# Mutating a minibinder against a Niveibacterium excinuclease ATPase subunit

The starting design was a helical minibinder of 77 residues, modelled against an excinuclease ATPase subunit from Niveibacterium, possibly just one domain of it.

Target sequence: MKRQLLLAAMAVSLAAPVCARDTELHLPIQDAMNRADAQAKLNDGVKFYFGKQKYGKVDKSLGDDVANTKTNAFNKSDEEACYWTFLSAMIKLQEKAKKLGADAVVDIESYYKKEPFVSDTEFECHAGGLMAGVALRGRYVKLK

Starting design: DYATELFAIARDNGDDDLLRMMNDLIAALLEDDPDAAGTRRQVRRIKRRLRRYGNSATLRRSLRMLQAEVDHPVAFN

Computed backbone of the complex, before any changes:
């Protein structure tokens, strides 16, 4: 039963038609945040804490969110498209944090297709021929 | 890269309408909640127009890859 179930899963995989490219990348958050465009756009009073990075005491929790973004990847390297897509997701989190009166977005994790990737140092990106995609889940807070 | 091949066919033949159709498809796929029926219709139009320029095995493969990316977009969450 269990071995035949595994063989059936492999057989389903072998029967699949031509699949779109979906290259999964894990890229350094620090490199993304150190880019000139990120420095210019993410400098508006909101702190960002990824994975298990430590942050101060929470005064008020203002809810969770998922920023789900995609950008045009045509004529870009996968890495360049991914950095642009990550920045787009971070801008959405920043703008929502500001709207809610939050000081920070905490516990940020990658959340592509609702599957978490928790890292203090890397984000998950998916690149195809036409588009790159990043999903970030985080929690808006006021810090004490 | 299949996307580069398809764009090159349009560019090399001076087919500005096809270039616009391909760019319109990318823009439609970048929407937060793409219209699946609409984007599939756009792909059908692009396929029909590209066949003016041939029906090679390479072109057919590239069009299958385009269809696959529209059917299962990498950024769909």
């Amino acid at each position: 039963m269990k071995r035949q179930l595994l063989l059936a899963a492999m057989a389903v995989s072998l029967a699949a038609p031509v699949c779109a490219r979906d290259t999964e990348l894990h890229l350094p958050i620090q490199d993304a945040m150190n880019r000139a465009d990120a420095q210019a756009k993410l400098n508006d009073g909101v702190k960002f804490y990824f994975g298990k990075q430590k942050y101060g005491k929470v005064d008020k929790s203002l809810g969770d969110d998922v920023a789900n973004t995609k950008t045009n990847a045509f004529n870009k390297s996968d890495e360049e498209a991914c950095y642009w897509t990550f920045l787009s997701a971070m801008i959405k989190l920043q703008e929502k944090a500001k709207k809610l009166g939050a000081d920070a977005v905490v516990d940020i994790e990658s959340y592509y297709k609702k599957e978490p990737f928790v890292s203090d140092t890397e984000f998950e990106c998916h690149a195809g021929g036409l588009m790159a995609g990043v999903a970030l889940r985080g929690r808006y807070v006021k810090l004490k | 890269d299949y996307a580069t091949e398809l764009f090159a066919i349009a560019r090399d033949n001076g087919d500005d309408d096809l270039l616009r159709m391909m760019n319109d498809l990318i823009a439609a796929l970048l929407e937060d909640d793409p219209d699946a029926a609409g984007t599939r219709r756009q792909v059908r139009r692009i396929k029909r127009r590209l066949r003016r320029y041939g029906n090679s095995a390479t072109l057919r493969r590239s069009l299958r890859m385009l269809q696959a990316e529209v059917d299962h977009p990498v950024a769909f969450n």

On binder helix 1, Ala3 and Phe7 rested against target Phe74. On helix 2, Ile26, Leu29 and Leu30 covered the target strand from Lys70 to Asn72 and the hydrophobic pair Leu130 and Met131. Helix 4 ran past target Val18, Cys19 and Ala20, and its Glu69 hydrogen-bonded to the backbone of target Gly129 and Leu130.

All structures and outcomes here were computed, and no affinity was measured.

## Design 1: p.Arg64His and p.Phe76Met

Binding was evaluated for p.Arg64His with p.Phe76Met, which in the model neither helped nor hurt. Binder His64 lay against target Val18 as arginine had. Binder Phe76 had only grazed target Lys113, and methionine found no lasting partner, while binder Asn77 gained a hydrogen bond to target Asn68. The starting design remained the best design so far.

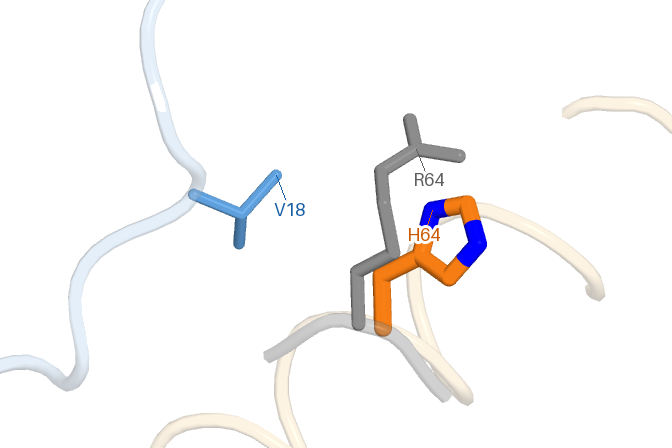
p.Arg64His beside target Val18, with the old side chain gray, the new one orange and the target blue. These views use one predicted model apiece and draw its polar contacts as dashes; a bond that most other predictions lack is treated as absent in the text.

## Design 2: p.Glu69Ser

Modeling suggested that, upon p.Glu69Ser, the binder lost much of its affinity. Binder Glu69 had touched target Ala20 and hydrogen-bonded to the backbone of Gly129 and Leu130, and the serine variant could not be placed reliably. A carboxylate is a good acceptor for backbone amides, and serine was probably too short to reach this loop. Glu69 was kept.

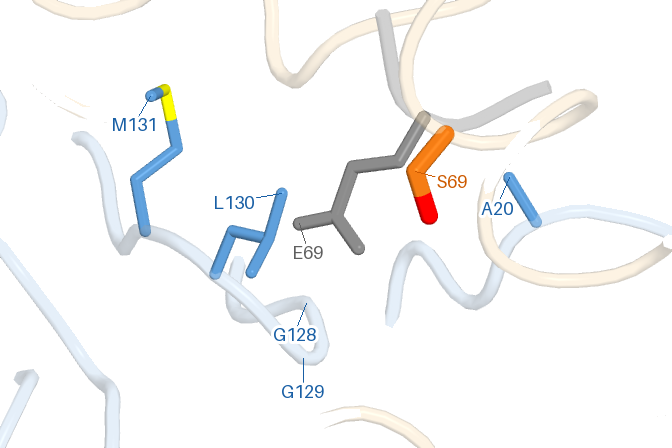
p.Glu69Ser with target Ala20 and Gly128 to Met131.

## Design 3: p.Thr4Ser and p.Ala36Glu

On this prediction, p.Thr4Ser with p.Ala36Glu would make binding much stronger. Binder Thr4 had brushed target Phe74, but neither Ser4 nor residue 36, on helix 3, held a contact. Binder Tyr2 and Ala3 now met target Gly129, and Phe7 reached target Asn75, although backbone hydrogen bonds to target Lys70 and Tyr112 were lost. Helix 1 may have settled more favorably, but neither mutation could be credited alone. This became the best design so far.

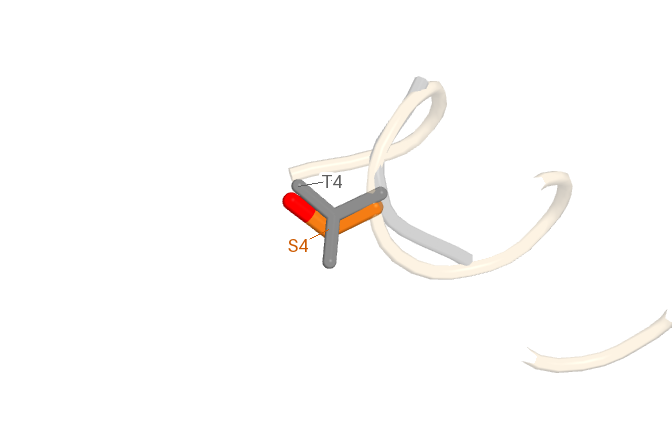
p.Thr4Ser, with the old binder laid onto the new pose and no target residue near enough to draw.

## Design 4: p.Ala3Ile and p.Met22Leu

As a result of p.Ala3Ile and p.Met22Leu, predicted affinity fell sharply. Binder Ala3 had fitted against target Phe74 and Gly129, and binder Met22 had also leaned on Phe74. No dependable complex emerged. Branched isoleucine may have crowded a space suited to a methyl group, or leucine may have fitted less well than flexible methionine. Both were dropped.

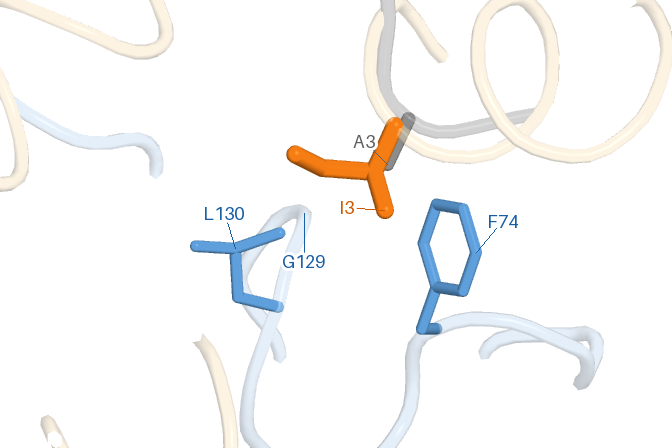
p.Ala3Ile laid onto the earlier pose, with target Phe74, Gly129 and Leu130.

## Design 5: p.Leu6Met and p.Ile26Ser

Computed for p.Leu6Met with p.Ile26Ser: weaker binding. Binder residue 6 had no stable partner in either form. Binder Ile26 had nestled among target Asn72, Phe74 and Leu130, whereas serine lost Phe74 and formed hydrogen bonds to Asn72 and the Leu130 backbone. These bonds may not have repaid the loss of buried hydrophobic surface. The pair was set aside.

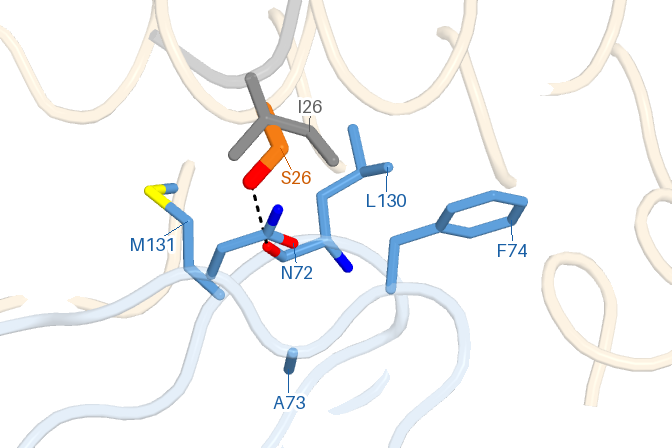
p.Ile26Ser with target Asn72, Ala73, Phe74, Leu130 and Met131.

## Design 6: p.Leu30Phe

Binding was evaluated for p.Leu30Phe, which was predicted to hurt it badly. Binder Leu30 had lain against target Lys70, Thr71, Asn72 and Met131, and with phenylalanine the binder's placement became uncertain. A rigid ring was probably too bulky where helix 2 met this strand. The mutation was discarded.

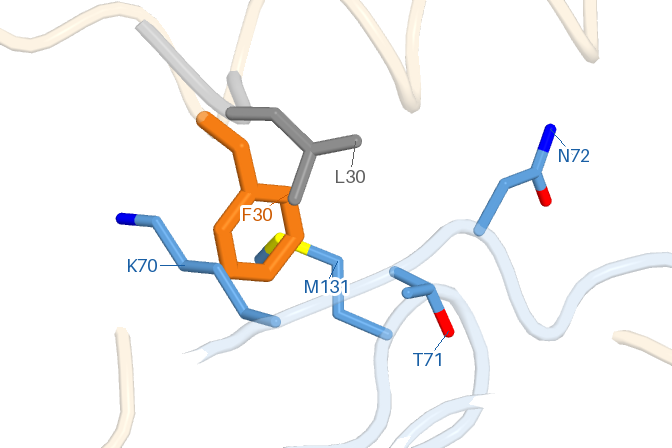
p.Leu30Phe laid onto the earlier pose, with target Lys70, Thr71, Asn72 and Met131.

## Design 7: p.Ile26Met and p.Phe76Ser

Modeling suggested that, upon p.Ile26Met and p.Phe76Ser, the binder lost a great deal of affinity. In the best design so far, binder Phe76 covered target Lys70, Tyr112, Ala132 and Gly133, but serine only skimmed Asn68. Binder Met26 kept target Asn72 and Leu130 and lost Phe74. The binder shifted, and its first residues left target Arg21 and Gly129. Either loss of packing could have been responsible, and neither mutation was kept.

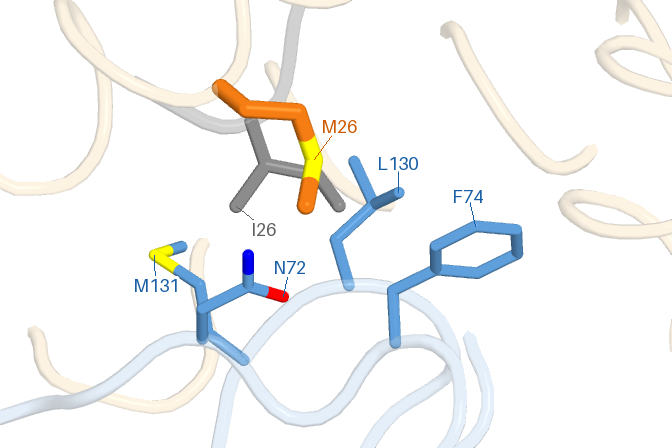
p.Ile26Met with target Asn72, Phe74, Leu130 and Met131.

## Design 8: p.Ala8Lys, p.Leu30Ala and p.Glu31Asp

On this prediction, p.Ala8Lys, p.Leu30Ala and p.Glu31Asp together would make binding much weaker. Binder Ala30 retained only a light touch on target Lys70 and Met131. Binder residue 31 still grazed Lys70, and residue 8 stayed out of contact. Binder Asp32 gained a salt bridge to target Lys92, but Asp1 lost its bridge to target Arg21, and Tyr2 and Ala3 left target Gly129. The cost could not be assigned to any one mutation, and the set was rejected.

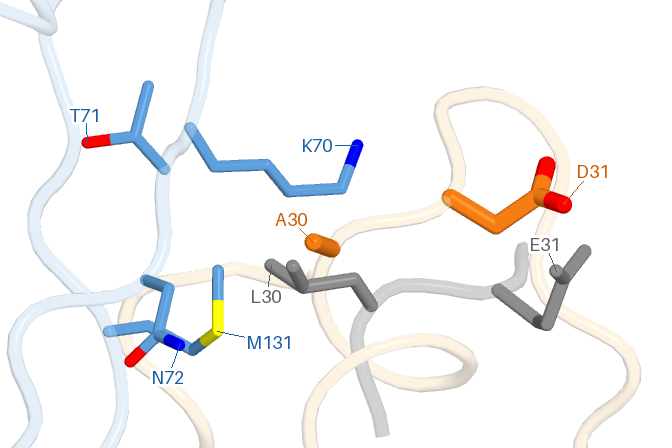
p.Leu30Ala and p.Glu31Asp with target Lys70, Thr71, Asn72 and Met131.

## Design 9: p.Arg51Lys

As a result of p.Arg51Lys, computed affinity decreased. This position on binder helix 3 kept its charge and had no lasting target contact either way. The binder gained contacts with target Lys70 and Ala20, while its N-terminus released target Arg21 and Gly129. Nothing at the mutated site explained the result, and Arg51 stayed.

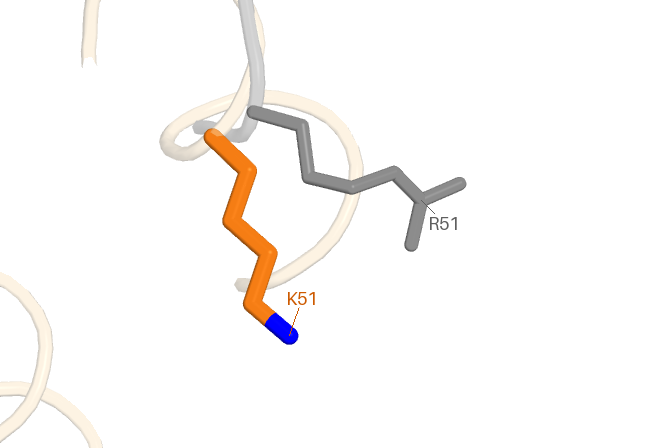
p.Arg51Lys, with the old binder laid onto the new pose and no target residue within drawing range.

## Design 10: p.Leu50Phe and p.Arg52Lys

Computed for p.Leu50Phe with p.Arg52Lys: weaker binding. Neither position on binder helix 3 engaged the target before or after. The N-terminal contacts with target Arg21 and Gly129 disappeared again, despite gains at target Lys70 and Tyr112. Any effect was presumably indirect, perhaps through the packing of the helices. The best design so far was unchanged.

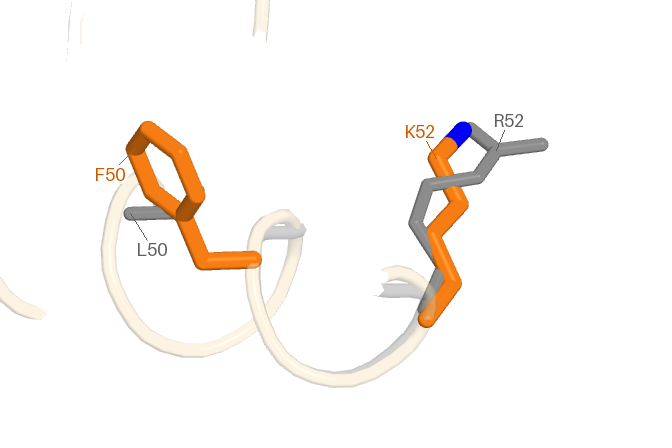
p.Leu50Phe and p.Arg52Lys, with the old binder laid onto the new pose and no target residue close enough to show.

## Design 11: p.Leu29Val

Binding was evaluated for p.Leu29Val, which hurt it severely in the model. Binder Val29 still touched target Met131 and gained a backbone hydrogen bond to Lys70, but the binder's N-terminus lost target Arg21 and Gly129. Valine is shorter than leucine and less favorable in a helix, so it may have seated helix 2 less well. Leu29 was retained.

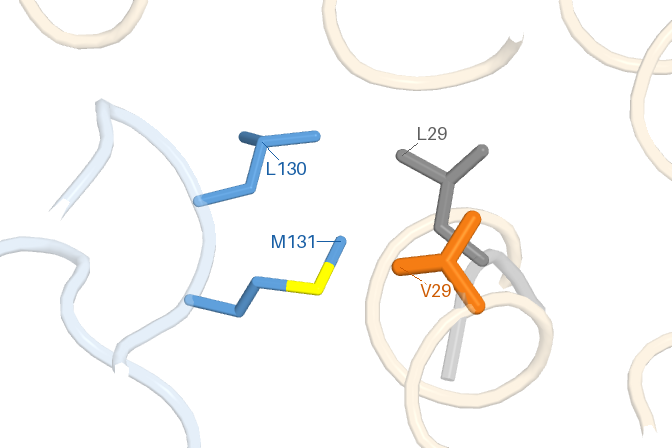
p.Leu29Val with target Leu130 and Met131.

## Design 12: p.Thr58Lys, p.Met65Glu and p.Pro73Trp

Modeling suggested that, upon p.Thr58Lys, p.Met65Glu and p.Pro73Trp, the binder gained affinity. All three lay on helix 4. Binder Pro73 had hardly reached target Met131, whereas tryptophan spread across Lys70, Met131, Ala132 and Gly133. Binder residue 65 stayed against target Val18, and residue 58 remained unengaged. Binder Asp32 gained a salt bridge to target Lys92, while Tyr2, Phe7 and Met22 gave up contacts.

A broad indole suits the shallow surface that alanine and glycine leave on a strand, and removing proline may also have steadied the helix. Trp73 was thus a plausible contributor, though it was not tested alone. All three entered the best design so far.

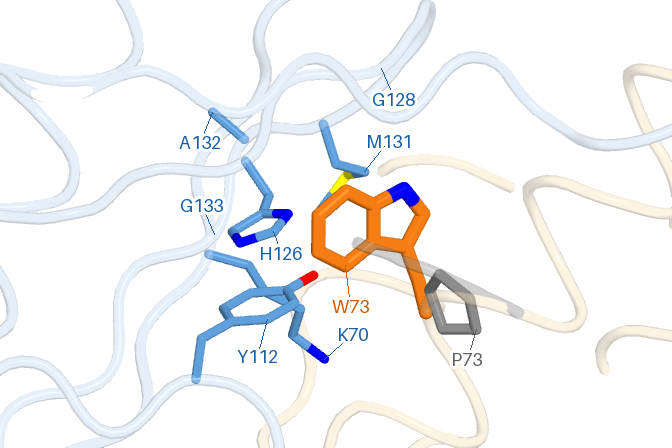
p.Pro73Trp, with the old binder laid onto the new pose, near target residues including Lys70, Tyr112 and Met131 to Gly133.

## Design 13: p.Asp1Gln

On this prediction, p.Asp1Gln would make binding weaker. Binder Asp1 had lightly touched target Arg21 and Gly129, and glutamine brushed only Arg21. Removing the negative charge may have cost an attraction to the arginine, which can act even without close contact. Asp1 was kept.

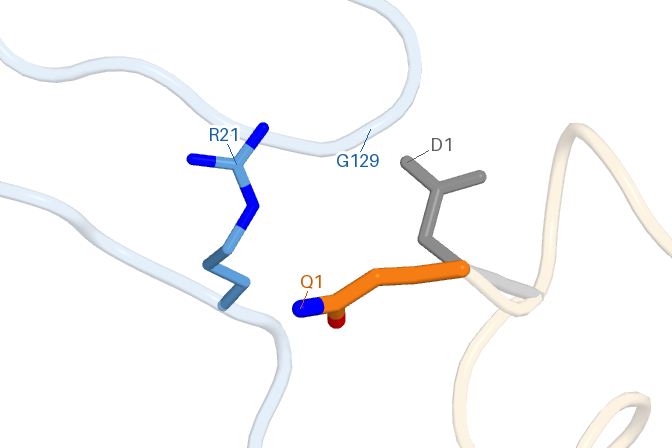
p.Asp1Gln with target Arg21 and Gly129.

## Design 14: p.Ser4Ile, p.Ala27Pro and p.Ser62Gln

After p.Ser4Ile, p.Ala27Pro and p.Ser62Gln, predicted affinity held about level. Binder Ile4 sat more fully against target Phe74 than serine had, while residues 27 and 62 stayed off the interface. Contacts with target Gly129, Cys19 and Tyr112 were lost elsewhere. The added packing may have offset those losses or strain from a helical proline. None was carried forward.

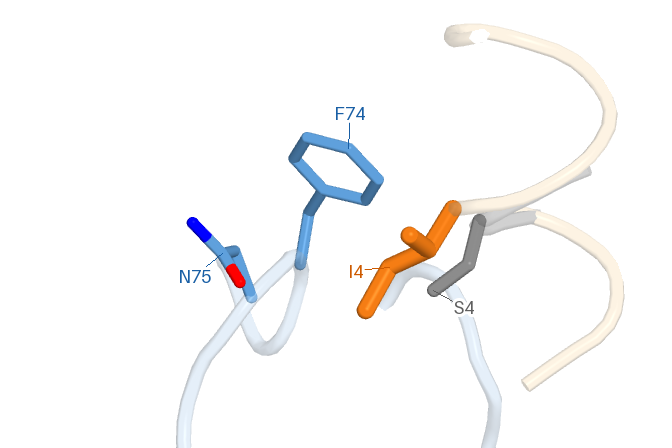
p.Ser4Ile with target Phe74 and Asn75.

## Design 15: p.Leu29Tyr

Computed for p.Leu29Tyr: much weaker binding. Binder Tyr29 preserved both the contact with target Met131 and the backbone hydrogen bond to Lys70, and binder Phe76 lost target Thr69. These small changes did not explain so large a drop. Taken with the valine result, it suggested a site sensitive to side-chain size and shape. Leucine stayed.

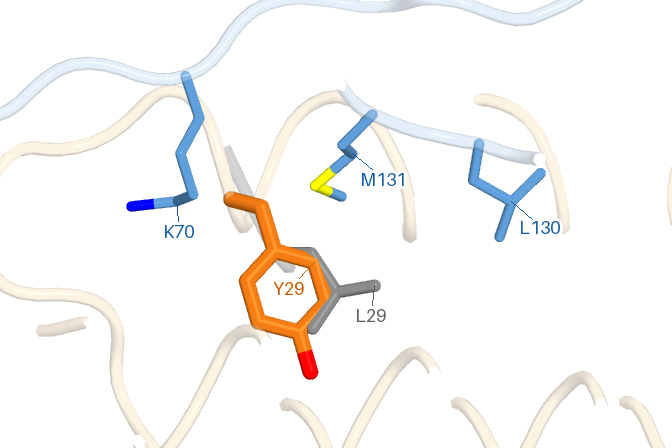
p.Leu29Tyr with target Lys70, Leu130 and Met131.

## Design 16: p.Glu31Ile

Binding was evaluated for p.Glu31Ile, which made little predicted difference. This binder loop residue hydrogen-bonded to target Lys70 through its backbone in both forms, which probably explained why its charge was dispensable. The best design so far kept Glu31.

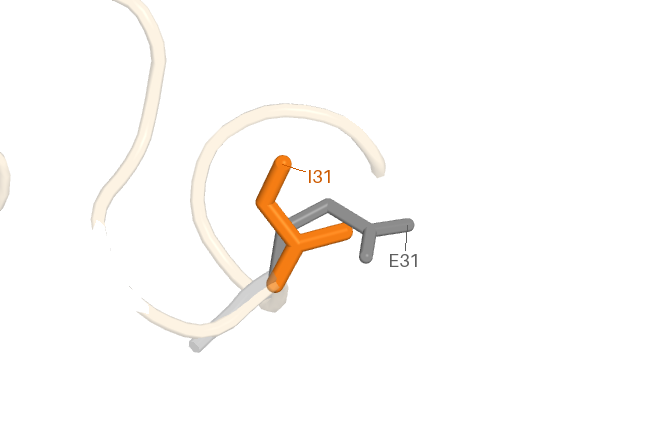
p.Glu31Ile, with no target residue near enough to draw.

## Design 17: p.Leu30Ala

Modeling suggested that, upon p.Leu30Ala alone, the binder gained affinity. Binder Leu30 had rested on target Thr71 and Met131, and alanine only skimmed Lys70 and Met131, so added contact was not the explanation. A smaller side chain may have eased crowding against the strand, consistent with the poor result for phenylalanine.

The same mutation had been part of the unfavorable design 8, but with two companions and before the helix 4 changes, and either difference might have mattered. This time it joined the best design so far.

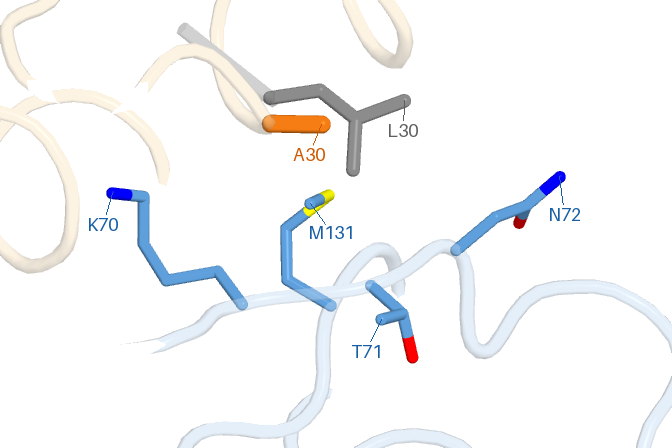
p.Leu30Ala with target Lys70, Thr71, Asn72 and Met131.

## Design 18: p.Tyr2Val and p.Leu29Tyr

On this prediction, p.Tyr2Val with p.Leu29Tyr would make binding far weaker. Binder Val2 lost tyrosine's faint contact with target Gly129 and Leu130. Binder Tyr29 still met target Met131, but the backbones of binder residues 29 and 31 no longer hydrogen-bonded to target Lys70. Tyr29 had been costly alone and probably contributed again. Both mutations were dropped.

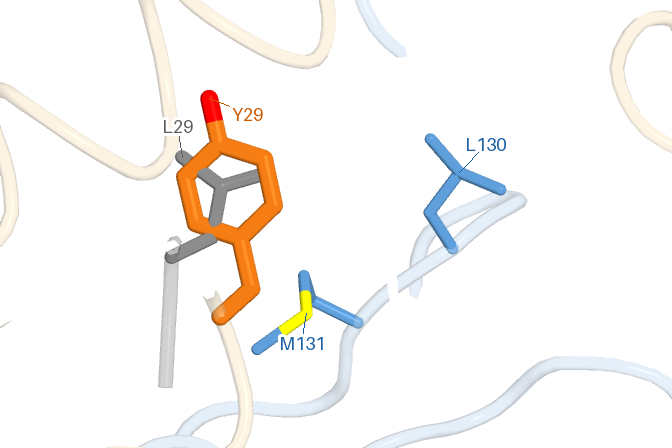
p.Leu29Tyr with target Leu130 and Met131.

## The resulting design and what the target wants

Design 17 was the best overall, with a confidently modelled interface and much stronger predicted binding than the start. It carried p.Thr4Ser, p.Leu30Ala, p.Ala36Glu, p.Thr58Lys, p.Met65Glu and p.Pro73Trp.

Final design: DYASELFAIARDNGDDDLLRMMNDLIAALAEDDPDEAGTRRQVRRIKRRLRRYGNSAKLRRSLRELQAEVDHWVAFN

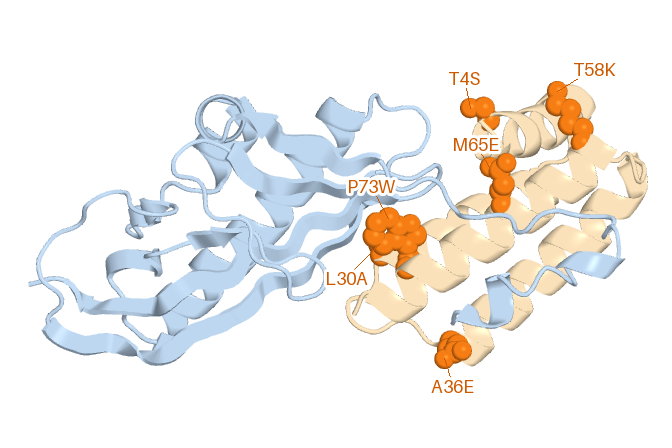
The final complex, with the target pale blue, the binder pale orange and side chains that differ from the start as orange spheres.

The predictions favored hydrophobic cover around target Leu130 and Met131, with binder Glu69 hydrogen-bonding to the backbone from target Gly129 to Met131. On helix 2, they preferred leucine at 29 and, in the final setting, a small alanine at 30. Designs with several mutations gave less direct support for a small residue at binder position 3 and isoleucine at 26, near target Phe74 and Leu130, and for aromatic residues at 73 and 76 over target Lys70 and Tyr112. At the edges, they favored an acidic binder residue 1 near target Arg21, while position 31 bonded through its backbone and tolerated isoleucine.

The predictions argued against shortening binder Glu69 to serine, placing valine or tyrosine at 29, putting a bulky ring at 30, or neutralizing Asp1. Serine at 26 or 76 also appeared only in designs predicted to be weaker. Even conservative mutations on helix 3 lowered predicted binding, so distance from the target did not make a position safe to change.